# Fitting a minibinder to a charged protein surface

How does a small helical protein grip a surface where arginines and carboxylates lie among prolines and aromatic rings? Burying a charge costs it water, while a nonpolar side chain pays off only if it fits. That is the problem posed by this site on a solute-binding protein family 3/N-terminal domain-containing protein from Chromobacteriaceae.

Target sequence: MRRVPTLDTPALPLAAALAMAMAMAGAHGQPLRACASDADFPPYVFTASSGESGVAQDTGLAINVLQRALRRAGLEPAAVQRLPWKRCREMVAHGQLDIAIDVPTRELDPARFLATDAYATVHHLYFYSRRKHPDAAPLRSPDDLKRFRACGLFGSNLTALGAAPSRQDTGAKNVRSAIAKVAEDRCDVFIEFKEVIDNLSQRDAALRDAINQPGLARAELPGEAPAGLHFEFTPATKDGVALRQSFNATIRDLTRNGEMERMTP

Starting binder, 87 residues: MTEEEEKELLKVDLQKLLNEIREAKTVESLLKFARLLKKMSKSPLFVNSVDNDEWEKREEAEQALFKRLDELGVSKEDEEKIDAIMI

Computed backbone of the complex, before any changes:
Amino acid sequence: MRRVPTLDTPALPLAAALAMAMAMAGAHGQPLRACASDADFPPYVFTASSGESGVAQDTGLAINVLQRALRRAGLEPAAVQRLPWKRCREMVAHGQLDIAIDVPTRELDPARFLATDAYATVHHLYFYSRRKHPDAAPLRSPDDLKRFRACGLFGSNLTALGAAPSRQDTGAKNVRSAIAKVAEDRCDVFIEFKEVIDNLSQRDAALRDAINQPGLARAELPGEAPAGLHFEFTPATKDGVALRQSFNATIRDLTRNGEMERMTP
Amino acid sequence: MTEEEEKELLKVDLQKLLNEIREAKTVESLLKFARLLKKMSKSPLFVNSVDNDEWEKREEAEQALFKRLDELGVSKEDEEKIDAIMI
């Protein structure tokens, strides 16, 4: 009795098992193509400056979450490229790329994309001139922004925040340049994410001095619920609904297990 | 937009466009430029075919359009026409 025949083969023949595995692999043969803004967005996506040899490497919490979610879905790591933000979004919308990274909640567009749950929480700040507004922050409601000259970094989508297209300036290449525009009365407000400003200012004393200068103030954008950062898939992504569900499960697990904080490089 | 119209967008000299926007004297010209810039941003052929420097030049032309509107002191009604196109 005790000699259970360990050689009694399982019911599934080896050839059938191999065919199933090969079919699943064939369904996911090419790496997905992702994009993020070419403006640094630390700690979420940015170019690592270690090494300095001119071989820049893109890194950040969002890239690490992306690659973990793809691995858990049985997929190859994504090819990630940095593009002007609006070009990145349009290429994903038209199926020329598969995934946009770090899409803010206010920019989500369910008519054009499938979006994941948020993997991060972010908040908009704006900077303004204390000289021009000595008594109170100038934006009192979300609708006020359209009457102001709003500045942002290159690629910023200030229209999604309610700024009028004709009254925007997104020509600044860095935060110090945008701050200078506010100080020089070329912009009424400069809008950026608090978390990005905090990260940049921790590493850059000149930036800390610029954002803390006496003539400059900051406030939270009014009516702003905390925003998230999301991945967006083109609807053309093969099995996109299932992939979104898999990503959401990974995001949930990383959050519940406390691993999300370790995804920051 | 037809495939032929998209191919014509690729022929646009972006530096010349930028210069023409900076020198525009009428709202009618700026409306024409706004429609062209919008078509570029929504054309899959244009978006996929240009490189990043060309895309950035197109973005610079858009910023020049808004600056030129301000320099000309256009009416609120004309600003709203531009805004409606560019949204």
């Amino acid at each position: 009795m005790r000699r259970v025949p360990t050689l009694d083969t399982p019911a599934l023949p080896l050839a059938a098992a191999l065919a199933m595995a090969m079919a699943m692999a064939g369904a996911h043969g090419q790496p997905l193509r992702a994009c993020a803004s070419d403006a640094d967005f630390p700690p979420y996506v940015f170019t690592a400056s270690s090494g300095e040899s001119g071989v820049a490497q893109d890194t950040g919490l969002a890239i690490n979450v992306l690659q973990r979610a793809l691995r858990r879905a049985g997929l190859e790591p994504a090819a990630v490229q940095r593009l002007p933000w609006k070009r990145c979004r349009e290429m994903v919308a038209h199926g020329q790329l598969d995934i946009a990274i770090d899409v803010p909640t206010r920019e989500l567009d369910p008519a054009r994309f499938l979006a994941t749950d948020a993997y991060a929480t972010v908040h908009h700040l704006y900077f303004y001139s204390r000289r021009k507004h000595p008594d109170a922050a100038p934006l009192r409601s979300p609708d006020d922004l359209k009457r102001f000259r709003a500045c942002g970094l290159f690629g910023s989508n200030l229209t999604a925040l309610g700024a009028a297209p004709s009254r925007q300036d997104t020509g600044a290449k860095n935060v110090r340049s945008a701050i200078a525009k506010v100080a020089e009365d070329r912009c009424d407000v400069f809008i950026e994410f608090k978390e990005v400003i905090d990260n940049l200012s921790q590493r850059d004393a000149a930036l800390r001095d610029a954002i803390n200068q006496p003539g400059l103030a900051r406030a939270e954008l009014p009516g702003e619920a905390p925003a998230g950062l999301h991945f967006e898939f083109t609807p053309a992504t093969k099995d996109g609904v299932a992939l979104r569900q898999s990503f959401n499960a990974t995001i949930r697990d990383l959050t519940r297990n406390g691993e999300m904080e370790r995804m920051t490089p | 937009m037809t495939e032929e119209e998209e191919k014509e967008l690729l022929k646009v000299d972006l530096q010349k466009l930028l210069n023409e926007i900076r020198e525009a004297k009428t709202v009618e010209s700026l409306l024409k430029f706004a429609r062209l810039l919008k078509k570029m941003s929504k054309s899959p052929l244009f978006v996929n075919s240009v490189d990043n420097d060309e895309w950035e030049k197109r973005e610079e032309a858009e910023q020049a359009l808004f600056k030129r509107l301000d320099e000309l002191g256009v009416s609120k009604e004309d600003e709203e026409k531009i805004d409606a196109i560019m949204i």

Every structure and change in binding described here is computed, not measured. Each variant is made from the running best, initially the starting binder, and compared with it.

## N48->L, V50->T and M86->F

Problem: Binder N48 rests against target Q96, V50 makes a backbone hydrogen bond to target R87, and M86 lies on target P165. Any binding penalty from N48->L, V50->T and M86->F?

Solution: Yes, a large predicted penalty. The new residues keep those contacts, but binder K42 loses its salt bridge to target E90. No single mutation can be blamed.

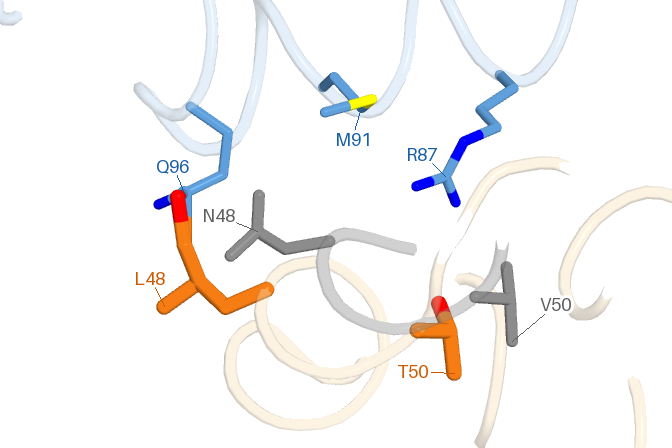
N48->L and V50->T near target R87, M91 and Q96, with old side chains gray, new ones orange and target residues blue. Only one of the repeated predictions is pictured each time, with dashes for its possible hydrogen bonds; the text goes by what most predictions agree on, which may be fewer bonds.

## N52->D

Problem: Binder N52 touches target P84 and hydrogen-bonds to R87. Does N52->D favour or disfavour binding?

Solution: It strongly disfavours predicted binding. D52 forms a salt bridge with R87 but leaves P84. An attractive charge pair evidently guarantees no gain.

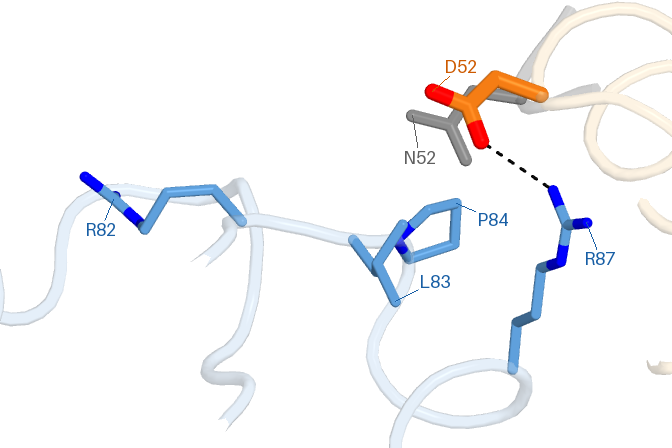
N52->D beside target P84 and R87.

## P44->D

Problem: Binder P44 sits against target H94, its backbone hydrogen-bonded to Q96. Does the P44->D variant outperform the running best?

Solution: No, it is predicted to underperform badly. D44 hydrogen-bonds to H94, but the Q96 bond and binder K42's bridge to target E90 disappear. Proline's rigid ring may position this stretch.

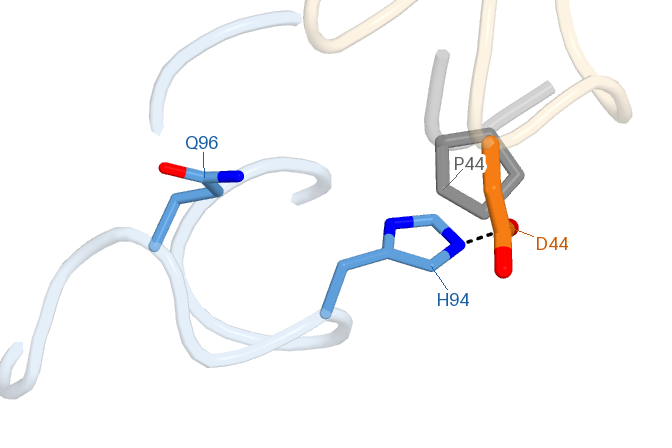
P44->D beside target H94 and Q96.

## F33->Y, N48->A and N52->D

Problem: Binder F33 has no lasting target contact, N48 touches target Q96, and N52 meets target P84 and R87. Are F33->Y, N48->A and N52->D together harmful or helpful?

Solution: Neither, the prediction suggests. Y33 stays out of contact, A48 touches Q96, and D52 again pairs with R87. The accompanying mutations seem to offset the aspartate's cost, though the contacts do not show how.

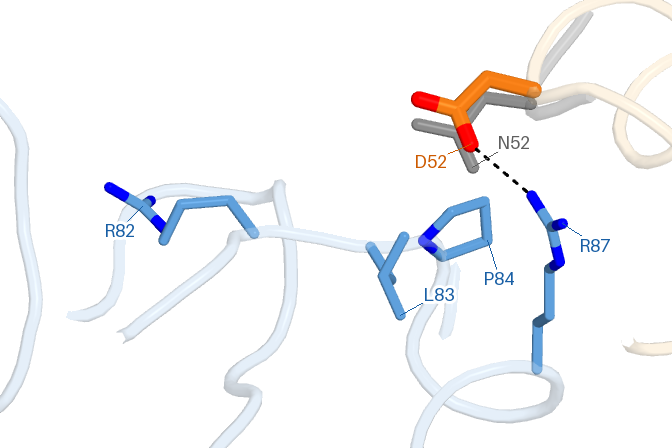
N52->D near target R82, L83, P84 and R87.

## E59->Q

Problem: Binder E59 only grazes target K86 and F154. How does E59->Q change binding?

Solution: It sharply erodes predicted binding, and the complex cannot be modelled reliably. Perhaps the negative charge near K86 matters even without close contact.

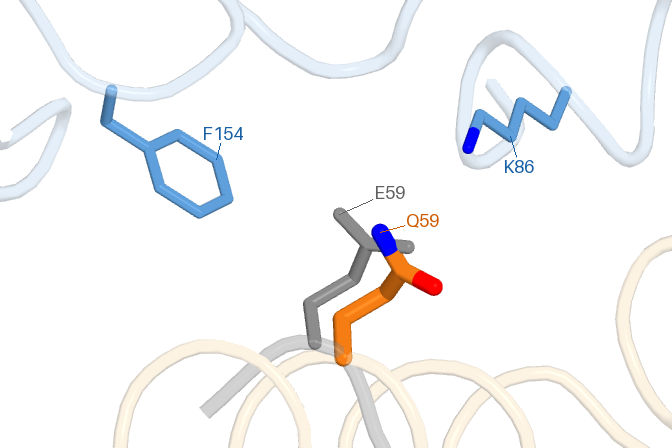
E59->Q with target K86 and F154.

## V47->F, N48->S and E59->V

Problem: Binder V47 nestles against target E90 and M91, its backbone bonded to R87. N48 touches target Q96, and E59 skims target K86 and F154. Any penalty from V47->F, N48->S and E59->V?

Solution: Yes, a heavy computed penalty, with no dependable binding arrangement. Phenylalanine may crowd valine's place, and E59's charge is removed again, but these effects cannot be separated.

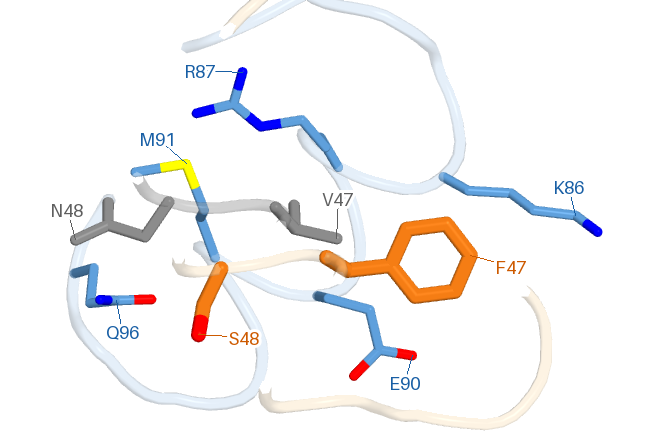
V47->F and N48->S with target R87, E90, M91 and Q96.

## D83->N

Problem: Binder D83 lies against target P165 and S166, hydrogen-bonding to the serine's backbone and side chain. Does D83->N favour or disfavour binding?

Solution: It disfavours binding in the model. N83 keeps P165 but loses S166. A carboxylate probably accepts these hydrogen bonds better than a neutral amide.

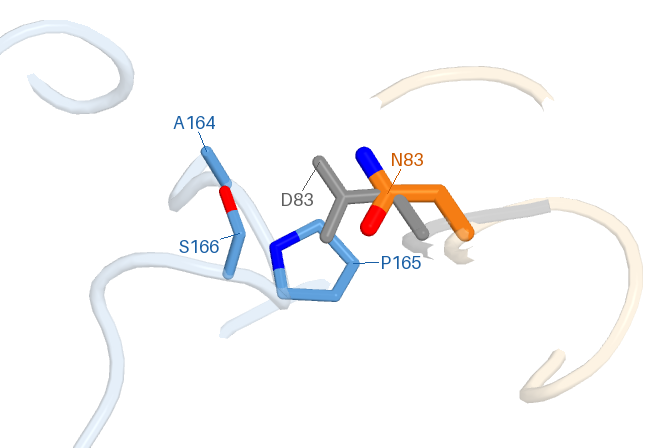
D83->N beside target P165 and S166.

## S41->H, K42->N and D83->Y

Problem: Binder S41 brushes target E90, K42 forms a salt bridge with it while lying near target R112, and D83 holds target P165 and S166. Does the variant with S41->H, K42->N and D83->Y outperform the running best?

Solution: No, it falls far behind in predicted binding. H41 hydrogen-bonds to E90, but N42 merely grazes target H94. Y83 bonds to S166 without reaching its backbone, and binder M86 and I87 leave P165. Losses in either region could be responsible.

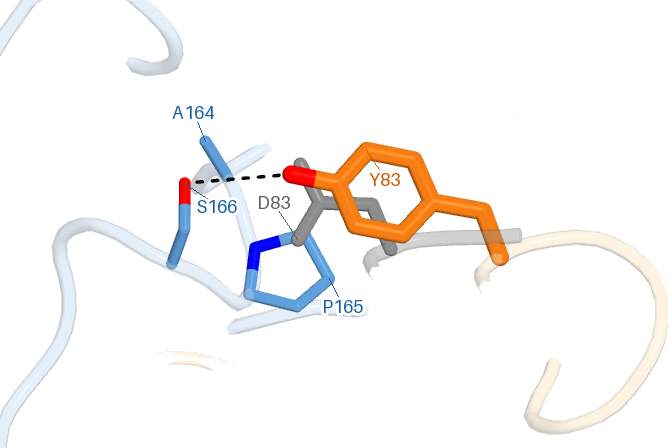
D83->Y beside target A164, P165 and S166.

## N52->Q

Problem: Binder N52 contacts target P84 and R87 with a short amide side chain. Is N52->Q harmful or helpful?

Solution: Harmful, by the prediction. Q52 keeps P84 but hydrogen-bonds to target D38 instead of R87. The extra methylene seems to redirect the amide, so length may matter here as well as charge.

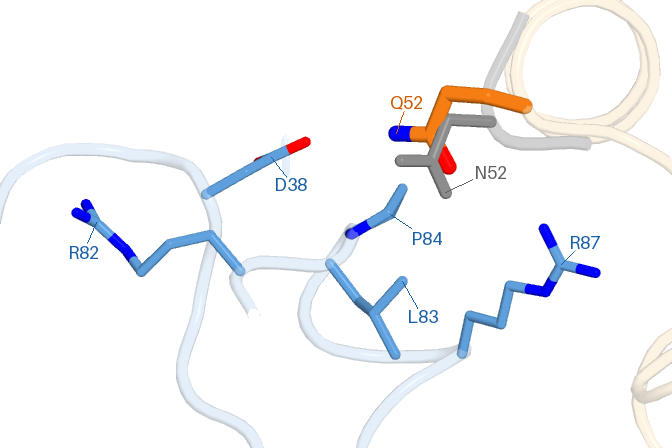
N52->Q among target D38, P84 and R87.

## E56->P

Problem: Binder E56 leans on target F154, close to the like charge of D38. How does E56->P change binding?

Solution: It greatly erodes computed binding. P56 holds no lasting target contact, binder N52 leaves target P84, and binder W55 leaves target K86. Proline lacks a backbone NH and probably distorts this helix.

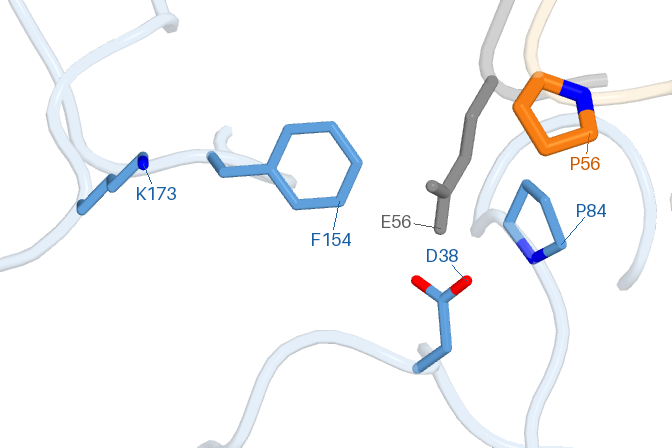
E56->P near target D38, P84 and F154.

## W55->F

Problem: Binder W55 spreads over target P84, K86 and R87. Any binding penalty from W55->F?

Solution: Yes, a predicted penalty. F55 touches the same residues, but its smaller ring presumably covers less of the proline and the long basic side chains.

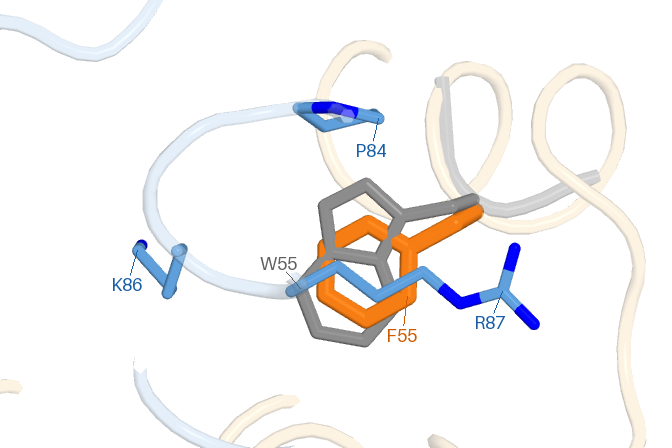
W55->F against target P84, K86 and R87.

## E56->L

Problem: Binder E56 touches target F154 and puts a carboxylate near target D38. Does E56->L favour or disfavour binding?

Solution: It disfavours modelled binding. L56 reaches target P84 but gives up F154 and offers D38 no partner. Removing the repulsion is apparently not enough.

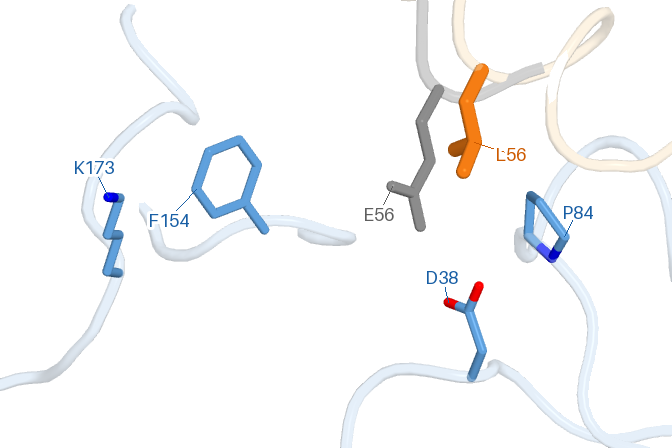
E56->L near target D38, P84 and F154.

## E56->Y

Problem: Binder E56 lies between target F154 and the similarly charged D38. Does the E56->Y variant outperform the running best?

Solution: Yes, it is predicted to outperform, and becomes the running best. Y56 contacts both F154 and target P84, and hydrogen-bonds to D38. Tyrosine likely supplies what proline and leucine cannot: a broad ring tipped with a donor for the carboxylate.

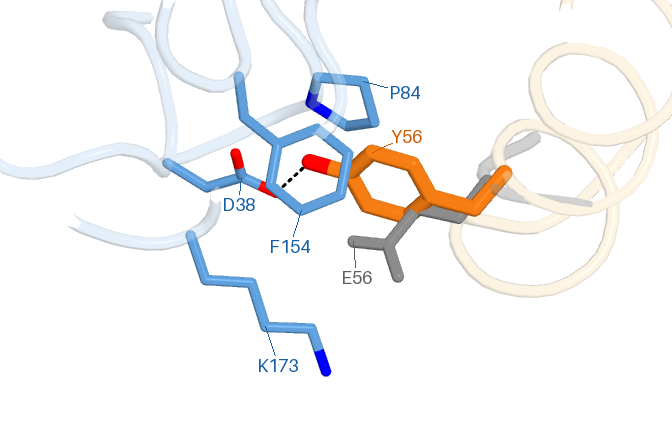
E56->Y among target D38, P84 and F154.

## N48->A, K67->D and D70->L

Problem: Binder N48 touches target Q96, while K67 and D70 make no lasting target contact. Are N48->A, K67->D and D70->L harmful or helpful?

Solution: Helpful, according to the model, and all three join Y56 in the running best. D67 forms a salt bridge with target R149, which L70 skims, and A48 lightly touches target R87, M91 and Q96. Binder Q63 also gains contact with target D169 and the Q168 backbone. The charge reversal is a plausible contributor, but no variant isolates it.

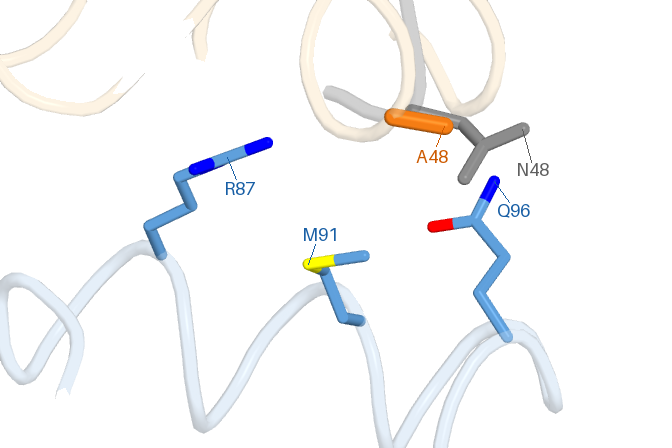
N48->A near target R87, M91 and Q96.

## F66->I

Problem: Binder F66 covers target P165 and S166. How does F66->I change binding?

Solution: It leaves predicted binding about as is, so F66 stays. I66 keeps only S166, suggesting that the ring's contact with P165 is dispensable.

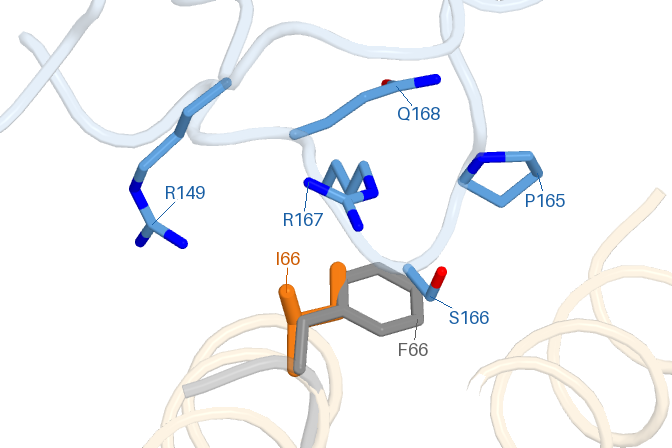
F66->I beside target P165 and S166.

## N52->D, M86->F and I87->A

Problem: Binder N52 meets target P84 and R87, while binder M86 and I87 touch target P165. Any penalty from N52->D, M86->F and I87->A?

Solution: None predicted, and no bonus either, so the running best stands. D52 keeps P84 and pairs with R87, but lies near target D38, whose repulsion may offset that attraction. F86 retains P165, while A87 loses it.

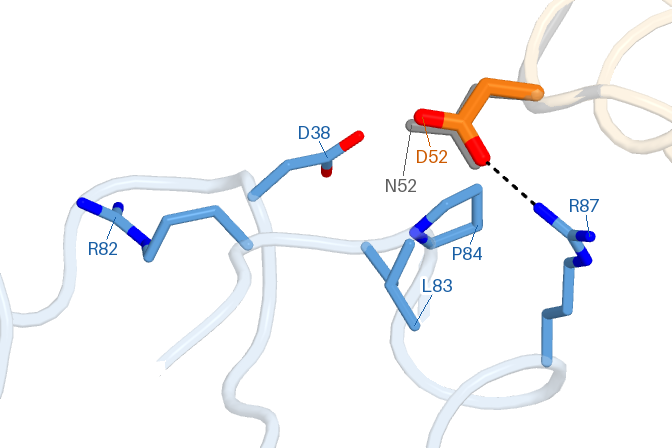
N52->D among target D38, P84 and R87.

## N52->D, F66->I and I87->A

Problem: Binder N52 contacts target P84 and R87, F66 covers target P165 and S166, and I87 touches P165. Do N52->D, F66->I and I87->A favour or disfavour binding?

Solution: They do neither in the prediction, and are not kept. D52 again touches P84 between the opposing charges of R87 and target D38. I66 holds S166 and A87 just brushes P165, so thinner cover on this proline seems tolerable.

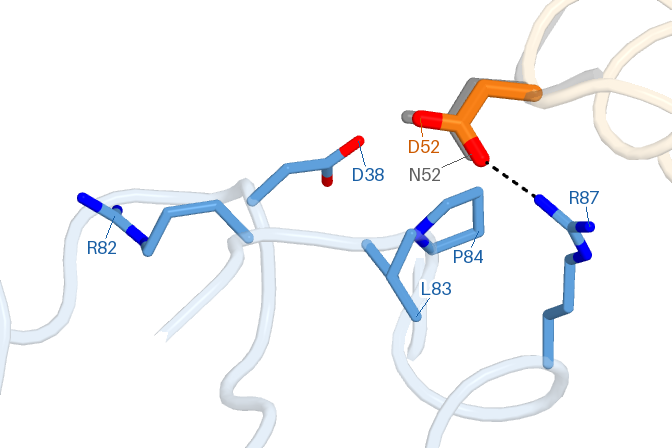
N52->D near target D38, L83, P84 and R87.

## What this target wants

The best design overall carries N48->A, E56->Y, K67->D and D70->L. Its interface is modelled with confidence, and its predicted binding is far better than the starting binder's.

Final binder: MTEEEEKELLKVDLQKLLNEIREAKTVESLLKFARLLKKMSKSPLFVASVDNDEWYKREEAEQALFDRLLELGVSKEDEEKIDAIMI

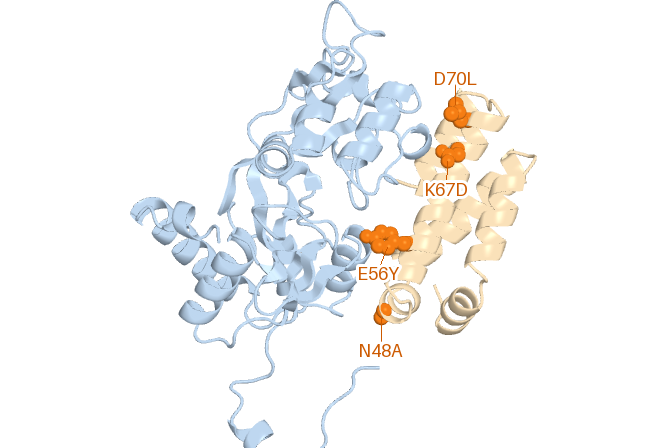
The final complex, target pale blue and binder pale orange, with side chains that differ from the start as orange spheres.

The predictions favour large aromatics at the centre: binder W55 over target P84, K86 and R87, and binder Y56 against target P84 and F154, donating a hydrogen bond to D38. Beside them, the short amide of binder N52 suits target R87, which also bonds to the binder's backbone at V47 and V50. Binder P44 suits target H94 and Q96.

Around this core, the favoured design pairs binder K42, D67 and E79 with target E90, R149 and R167, respectively. Binder D83 holds target S166, and binder Q63 bonds to the target backbone at Q168 and T170. Binder positions 66 and 87 appear to tolerate smaller nonpolar side chains.

The predictions argue against proline or leucine at binder position 56, a smaller ring at 55, glutamine at 52, aspartate at 44, and neutralising E59 or D83. Aspartate at 52 brings no predicted gain in any variant, despite its salt bridge.